Minibinder variants against a Spirochaetaceae L-threonylcarbamoyladenylate synthase

A tryptophan sits in a loop of this site, followed by a proline and preceded by a helix rich in acidic residues. The target is L-threonylcarbamoyladenylate synthase from Spirochaetaceae, possibly just one domain of it, and the binder is a 68-residue miniprotein. Every structure here, and every rise, fall or standstill in binding, is a computed estimate rather than a measurement.

Target sequence: MILSKEDSFEEIIDILENNGVVIVPCDTIYGILGKSPDTDSIIRSIKGRGEAKPFLHLISSVIQFNNLSVIPFPEDLEQYWPGPLTVVTTVKKGGTIAYRLPADPFLQDIVSHIECPLYSTSVNTSGQKHLWKINDIIDKFENKVDLIVDDGDYEGREPSTVIDITSTPYKLIRQGVLKLPSQLLSQ

Starting binder: MKFKKKPQPGFSRYIQLRITEKGRREIEEYAEALAARRPDAEIYLVADVERHGRKFVRVYYKYRRKIN

Predicted structure:
């Protein structure tokens, strides 16, 4: 199924609530979304053999972050959330998880309605660059996901910035669109 | 609650939750904690935001002193 952004909200919610998988515009790039943990195996199958990397989790609030993370959301990062910042933290259930609180109103409406974390990962097969042309996304993934939201091409857009807050100064894992002050980051 | 109910034009920073007993309680607790740690924050709590035929509660905030 392929829908415009304007026509997609109800179908996105119905699919996500039934443990389906959607491709939607995220703040910075297109993303594959599904409920955590229910859609883990489905999304790994879509990305292909050998995909073992943990997926980013979209969350609806700093409140949800603080309930999940061992480390409270840092005050010196509050101005960057909601926004294109992904934060790797130690979680109460064990291990580390990457979280992002999206700023895009469309994505905010989705994640706040679902009320559980959503997996989010780039639109690619394992080891390939993410796709940004909607026609390439449709050609490759139309028969692998339940819905693709067509919001045109995202040429020249950068992914979110990823930091690890399990130590201070924070470790820069991936430089994306957000430029953090250098004094927050380890050299 | 002591928070204003309508943000001024130009506010874009917000958090929203579904309008449920839990969502209302959680967002009020967040707003109170934010006000306590950031006395320079201008905070608005909006109890009835409608999006896509569904209702949410929002807290809007910014970190500047703007006291008239």
């Amino acid at each position: 199924m392929i829908l415009s952004k304007e026509d997609s909200f109800e179908e996105i919610i119905d699919i996500l609530e039934n443990n389906g998988v959607v491709i939607v515009p995220c703040d910075t790039i297109y993303g594959i979304l599904g409920k955590s943990p229910d859609t883990d195996s489905i999304i790994r199958s879509i990305k292909g053999r050998g995909e073992a990397k943990p997926f980013l989790h979209l969350i609806s609030s700093v409140i949800q972050f603080n309930n999940l993370s061992v480390i409270p959301f840092p005050e010196d990062l509050e101005q960057y959330w909601p926004g294109p910042l992904t934060v790797v933290t130690t979680v109460k259930k064990g291990g580390t998880i990457a979280y992002r609180l999206p700023a895009d109103p469309f994505l905010q409406d989705i994640v706040s309605h679902i009320e559980c974390p959503l997996y989010s990962t780039s639109v690619n097969t394992s080891g390939q660059k993410h796709l940004w042309k909607i026609n390439d996304i449709i050609d490759k993934f139309e028969n692998k996901v339940d819905l693709i939201v067509d919001d045109g091409d995202y040429e020249g857009r950068e992914p979110s910035t990823v930091i690890d807050i399990t130590s201070t100064p924070y470790k820069l894992i991936r430089q994306g669109v957000l430029k953090l002050p250098s004094q927050l980051l380890s050299q | 609650m002591k928070f204003k109910k309508k943000p001024q034009p130009g506010f874009s920073r917000y958090i929203q939750l579904r309008i449920t007993e839990k969502g209302r309680r959680e967002i009020e607790e967040y707003a109170e904690a934010l006000a306590a740690r950031r006395p320079d924050a201008e905070i608005y709590l909006v109890a009835d935001v409608e999006r896509h035929g569904r209702k949410f509660v929002r807290v809007y905030y910014k970190y500047r002193r703007k006291i008239n």

The binder meets the target mainly through its second, third and fourth strands and first helix. Each variant is compared with the baseline, the best design up to that point.

E26R reverses the charge of a binder helix residue that rests against target Ile63. Predicted affinity is much lower, and the variant has no reliable placement on the target. A long, positive side chain may fit poorly beside this hydrophobic residue. The starting design remains the baseline.

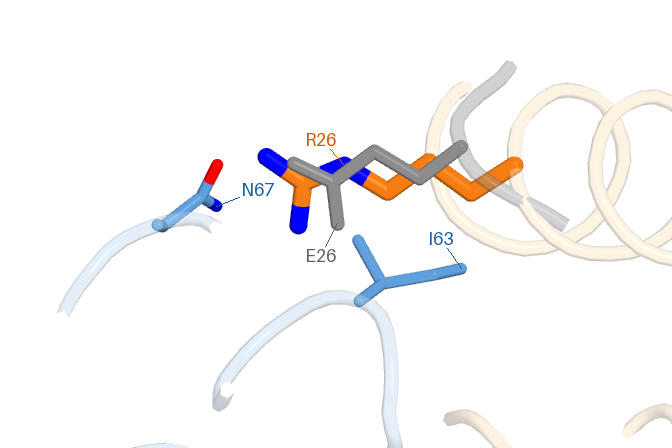
E26R near target Ile63 and Asn67, with the old side chain gray, the new one orange and target residues blue. Each close-up shows one of several predicted models, with close polar atoms joined by dashes; only those that persist from model to model count as bonds in the text.

I15L changes a second-strand residue that lies against target Ser61 and Leu101. Predicted binding is essentially unchanged. The leucine touches target Pro82 instead, and binder Tyr14 loses its backbone hydrogen bond to target Gln108. The position seems to tolerate another branched hydrocarbon without profiting from it, and Ile15 stays.

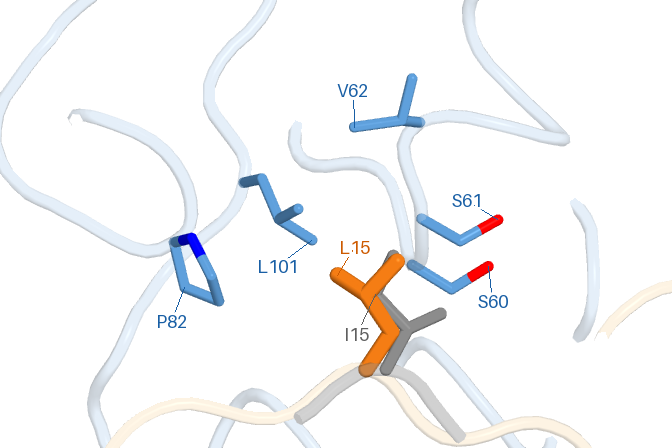
I15L with target Ser61, Val62, Pro82 and Leu101.

Q16T, Y30V and R51N come together. Binder Gln16 hydrogen-bonds to target Asp109 and Ser112, Tyr30 covers target Val62 and Ile63, and Arg51 forms a salt bridge with Asp109. The set is predicted to diminish binding sharply and is dropped. No dependable complex emerges. All three replacements are shorter and may fall short of their partners, but their effects cannot be separated.

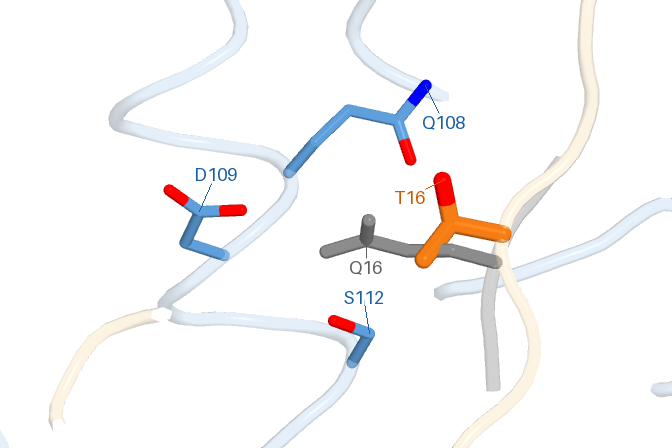
Q16T, laid onto the earlier design's pose, with target Gln108, Asp109 and Ser112.

Y63N replaces a tyrosine on the binder's fourth strand that only grazes target Glu78. Predicted binding is reduced, and the binder's position becomes uncertain. So faint a contact hardly explains the loss, though the ring may also support the binder's own sheet. Tyr63 is retained.

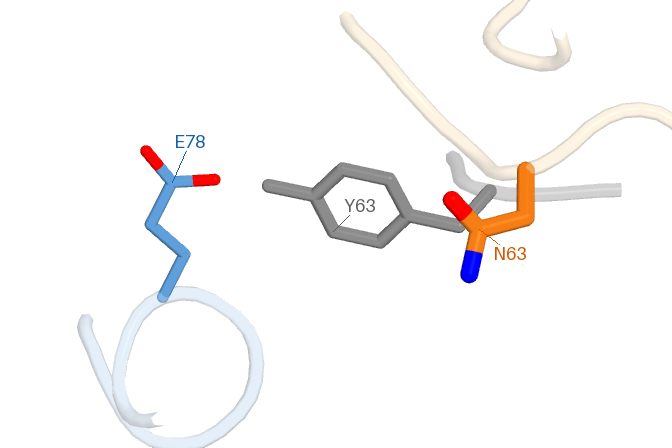
Y63N beside target Glu78.

R13Q acts on the second strand, where the arginine leans on target Gln79 and hydrogen-bonds to its backbone. This swap is predicted to boost binding. The glutamine still bonds to the Gln79 backbone, adds a bond to the backbone of target Trp81, and sits against Pro82. A shorter side chain whose amide can both donate and accept hydrogen bonds probably matches this stretch of main chain better. The variant becomes the baseline.

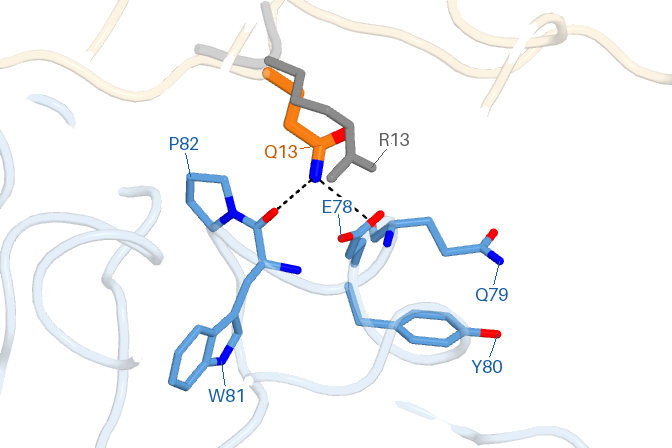
R13Q with target Gln79, Trp81 and Pro82.

Y30D puts a carboxylate in place of the binder ring that covers target Val62 and Ile63. Predicted affinity falls steeply, with no credible docking, so the swap is discarded. A small charged group is likely a poor cover for these hydrophobic side chains, and losing the ring may also have hurt the earlier variant containing Y30V.

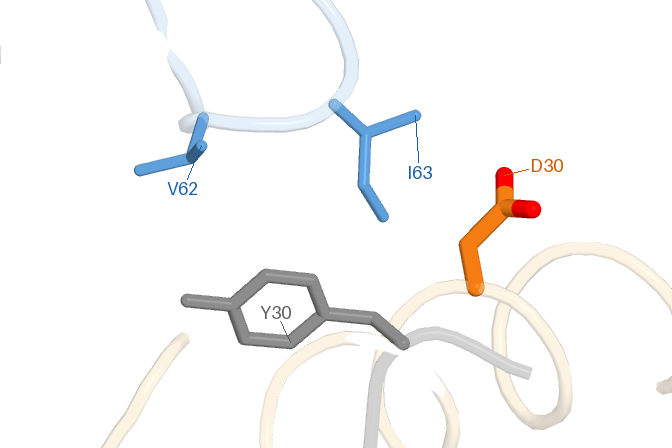
Y30D, laid onto the earlier design's pose, with target Val62 and Ile63.

The next variant combines Y14D, I15M and H52L. In the baseline, Tyr14 contacts target Gln108 and bonds to it through the backbone, Ile15 touches target Ser61 and Val62, and His52 rests on target Phe9 and Asp109, hydrogen-bonding to the latter. Predicted binding is greatly reduced, and no trustworthy arrangement is found. Aspartate is a poor strand former and leucine cannot make the histidine's hydrogen bond, so either might contribute. None of the three is kept.

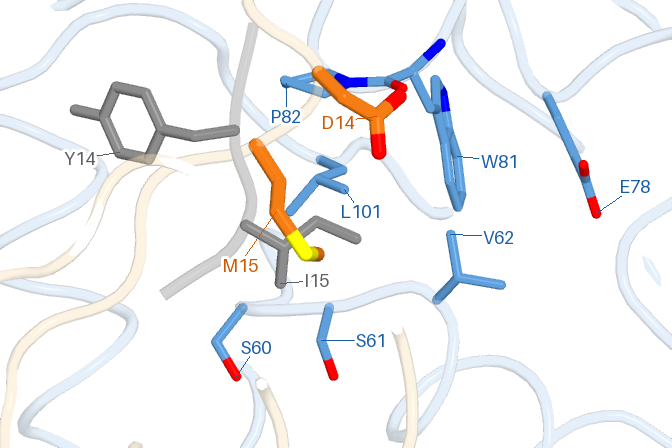
I15M and Y14D with target Ser61, Val62, Trp81, Pro82 and Leu101.

Q13F and Q16Y turn two binder glutamines into aromatics. Gln13 bonds to the backbone of target Gln79 and Trp81, and Gln16 to target Asp109 and Ser112. The pair is predicted to diminish binding severely, leaving the complex unresolved and the baseline as it is. Bulky rings probably cannot reproduce the amides' hydrogen bonds, although either swap could account for the loss.

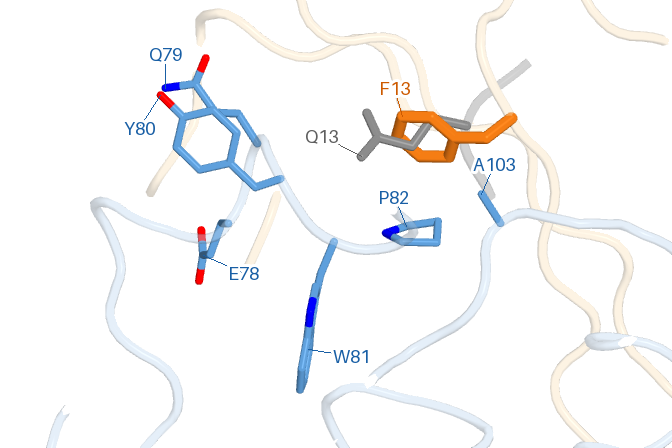
Q13F with target Gln79, Tyr80, Trp81 and Pro82.

Q16R, R18D and R37E each alter the binder's charge. Gln16 bonds to target Asp109 and Ser112, Arg18 contacts target His113 and pairs with Glu115, and Arg37 forms salt bridges with target Glu75 and Glu78. Predicted affinity is far lower, and the model cannot place the binder with any certainty. Two of the swaps point acids at acids, which makes repulsion a plausible cause. The set is rejected.

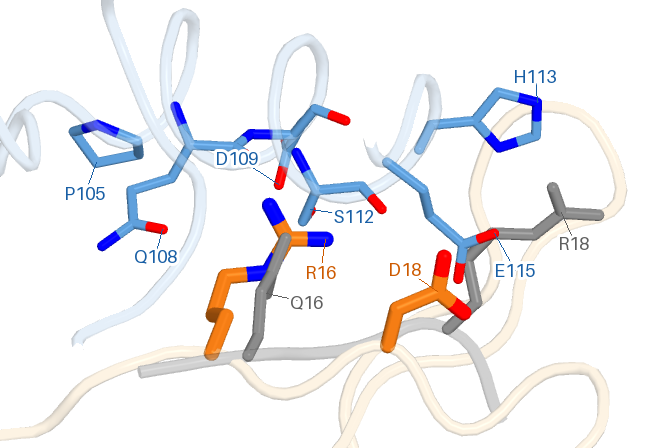
Q16R and R18D, laid onto the earlier design's pose, with target Asp109, Ser112, His113 and Glu115.

E26F places an aromatic ring where the binder's glutamate meets target Ile63. Predicted binding is heavily reduced, with no convincing bound position. Although phenylalanine looks like a natural partner for isoleucine, this result and E26R suggest that the spot dislikes bulk, misses the acid, or both. Glu26 stays.

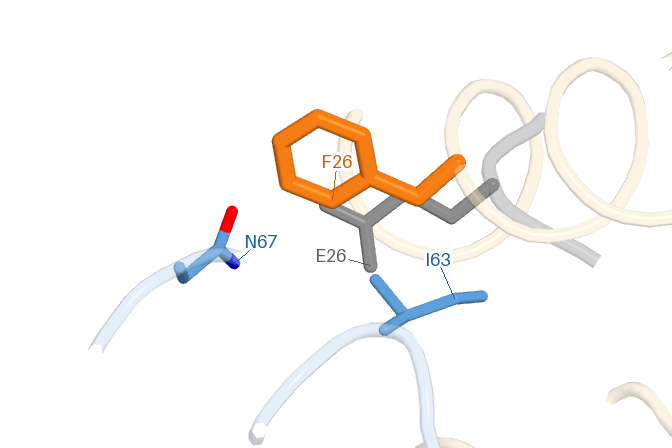
E26F near target Ile63 and Asn67.

I15L and R37E return, now with R18K. The old residues touch target Ser61 and Val62 (Ile15), Glu75 and Glu78 (Arg37), and His113 and Glu115 (Arg18). Together the swaps are predicted to diminish binding drastically, and they are set aside. No binding mode can be trusted. Since I15L was neutral on the starting design and lysine preserves the charge, the reversal at position 37 is the leading suspect, though it is never tested alone.

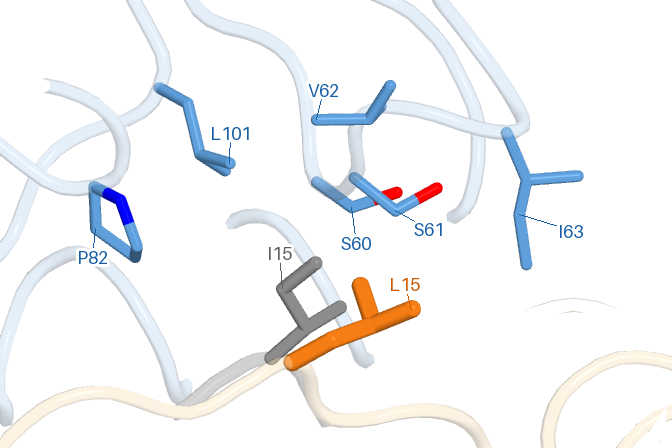
I15L, laid onto the earlier design's pose, with target Ser61, Val62, Pro82 and Leu101.

R18N and R54T exchange two binder arginines for small polar residues. Both touch and hydrogen-bond to target His113, while Arg18 has a salt bridge with target Glu115 and Arg54 with Glu10. Predicted affinity is lower. Asn18 hydrogen-bonds to Glu115 and the backbone of target Ser112, and Thr54 holds on to His113, but the salt bridges are gone. Neutral hydrogen bonds apparently do not make up for them, and both arginines remain.

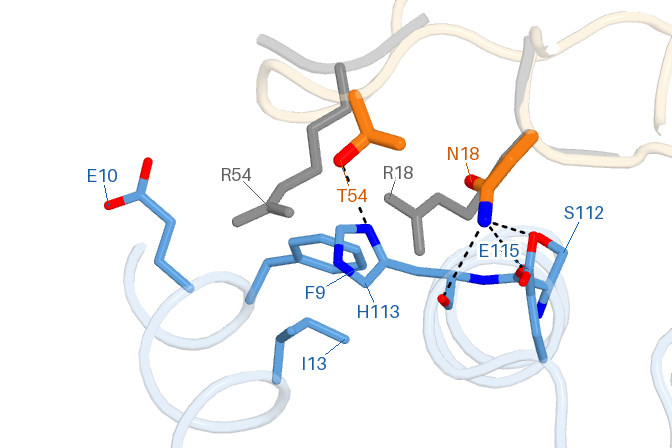
R18N and R54T with target Glu10, Ser112, His113 and Glu115.

I15Q and E26D change the binder isoleucine lying against target Ser61 and Val62 and the glutamate beside target Ile63. Predicted binding is improved. Gln15 keeps the isoleucine's contacts, reaches target Leu101 and hydrogen-bonds to the Val62 backbone, while Asp26 still touches Ile63. The new bond, which neither isoleucine nor leucine can make with its side chain, is an appealing explanation, but the shorter acid may help too. Both swaps enter the baseline.

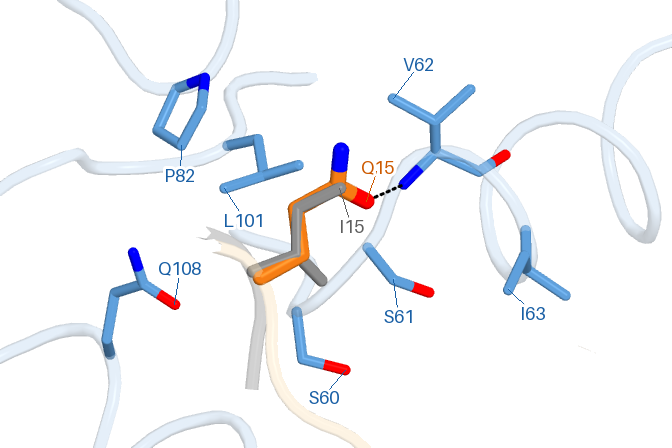
I15Q with target Ser61, Val62, Ile63 and Leu101.

S12G and Y44L affect a binder loop and the third strand, and neither old residue touches the target consistently. Predicted affinity drops a long way, and the docking is no longer reliable. Lost contacts do not explain this. A looser loop or a less stable sheet might, and neither swap is carried forward.

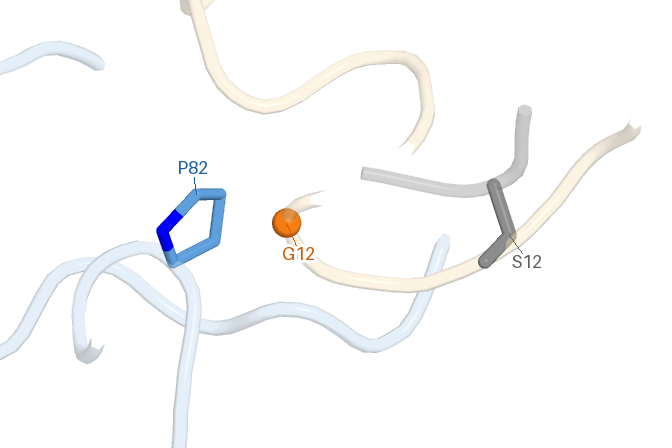
S12G, laid onto the earlier design's pose, near target Pro82.

F11D, I19L and Y63F arrive as a group. Binder Phe11 and Ile19 lie in loops with no lasting hold on the target, and Tyr63 now rests against target Glu78 and Gln79. The combination is predicted to boost binding and becomes the baseline. Phe63 keeps the tyrosine's contacts, while Asp11 and Leu19 make no persistent ones. Elsewhere, binder Leu34 reaches Glu78, Arg38 hydrogen-bonds to Gln79, and Asp26 slips away from target Ile63. The helix may settle closer to the target's acidic patch, but no single swap can claim the gain.

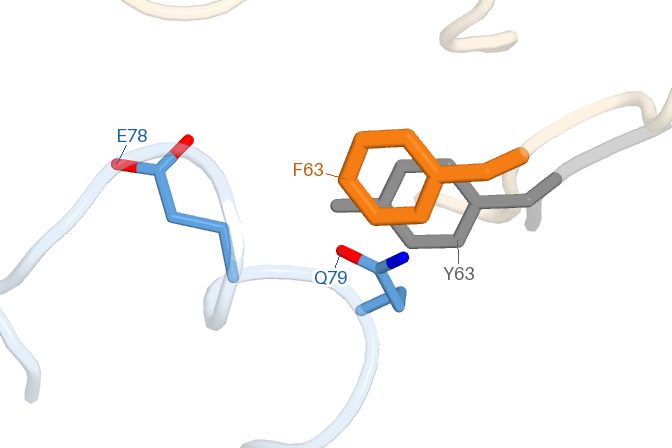
Y63F with target Glu78 and Gln79.

D26L replaces a binder aspartate that now only brushes target Ile63. Predicted binding is reduced. The leucine does lie against Ile63, Gln15 regains target Ser61, and Arg38 forms a salt bridge with target Glu78. However, the Leu34 contact with Glu78 and the Arg38 bond to Gln79 disappear. Filling the space by Ile63 may shift the helix unfavorably, in line with the results for arginine and phenylalanine here. Asp26 is kept.

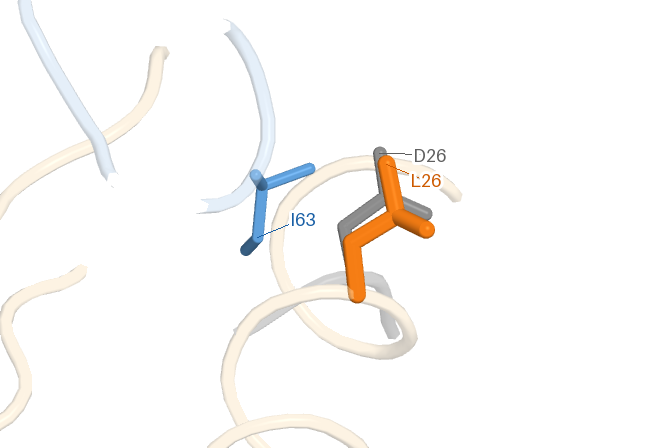
D26L beside target Ile63.

The best design overall carries F11D, R13Q, I15Q, I19L, E26D and Y63F. Its predicted affinity is far higher than that of the starting binder, and its interface is modelled with confidence.

Final binder: MKFKKKPQPGDSQYQQLRLTEKGRRDIEEYAEALAARRPDAEIYLVADVERHGRKFVRVYYKFRRKIN

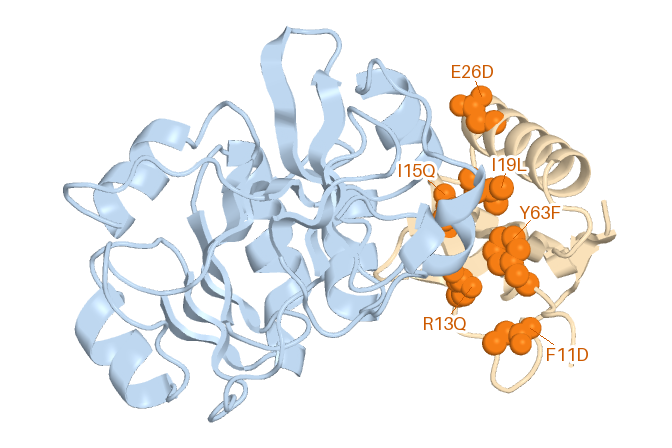
The final complex, with the target pale blue, the binder pale orange and side chains that differ from the start as orange spheres.

Against this target, the predictions favor a second strand lined with amides. Gln13, the only gain traced to a single swap, bonds to the backbone of target Gln79 and Trp81. Gln15 bonds to the Val62 backbone, and Gln16 to Asp109 and Ser112. Variants that put aromatics at 13 and 16, or otherwise replace Gln16, fare poorly, though always with several swaps at once.

They also favor positive side chains opposite the target's acids, with Arg18 at Glu115, Arg37 at Glu78, Arg51 at Asp109 and Arg54 at Glu17 in the final model. Rings supply much of the remaining contact: binder Tyr30 on target Val62 and Ile63, Tyr14 on Gln108, His52 on Phe9 and Asp109, Phe56 on Ser112 and His113, Phe63 on Glu78 and Gln79, and Tyr61 bonded to the Trp81 backbone. Binder positions 30 and 63 appear to need their rings, while position 26 does best with a small acid rather than a bulky, hydrophobic or positive residue. The computed results argue against placing acids opposite the target's carboxylates, trading salt bridges for short neutral side chains, or assuming that a residue without target contacts is free to change.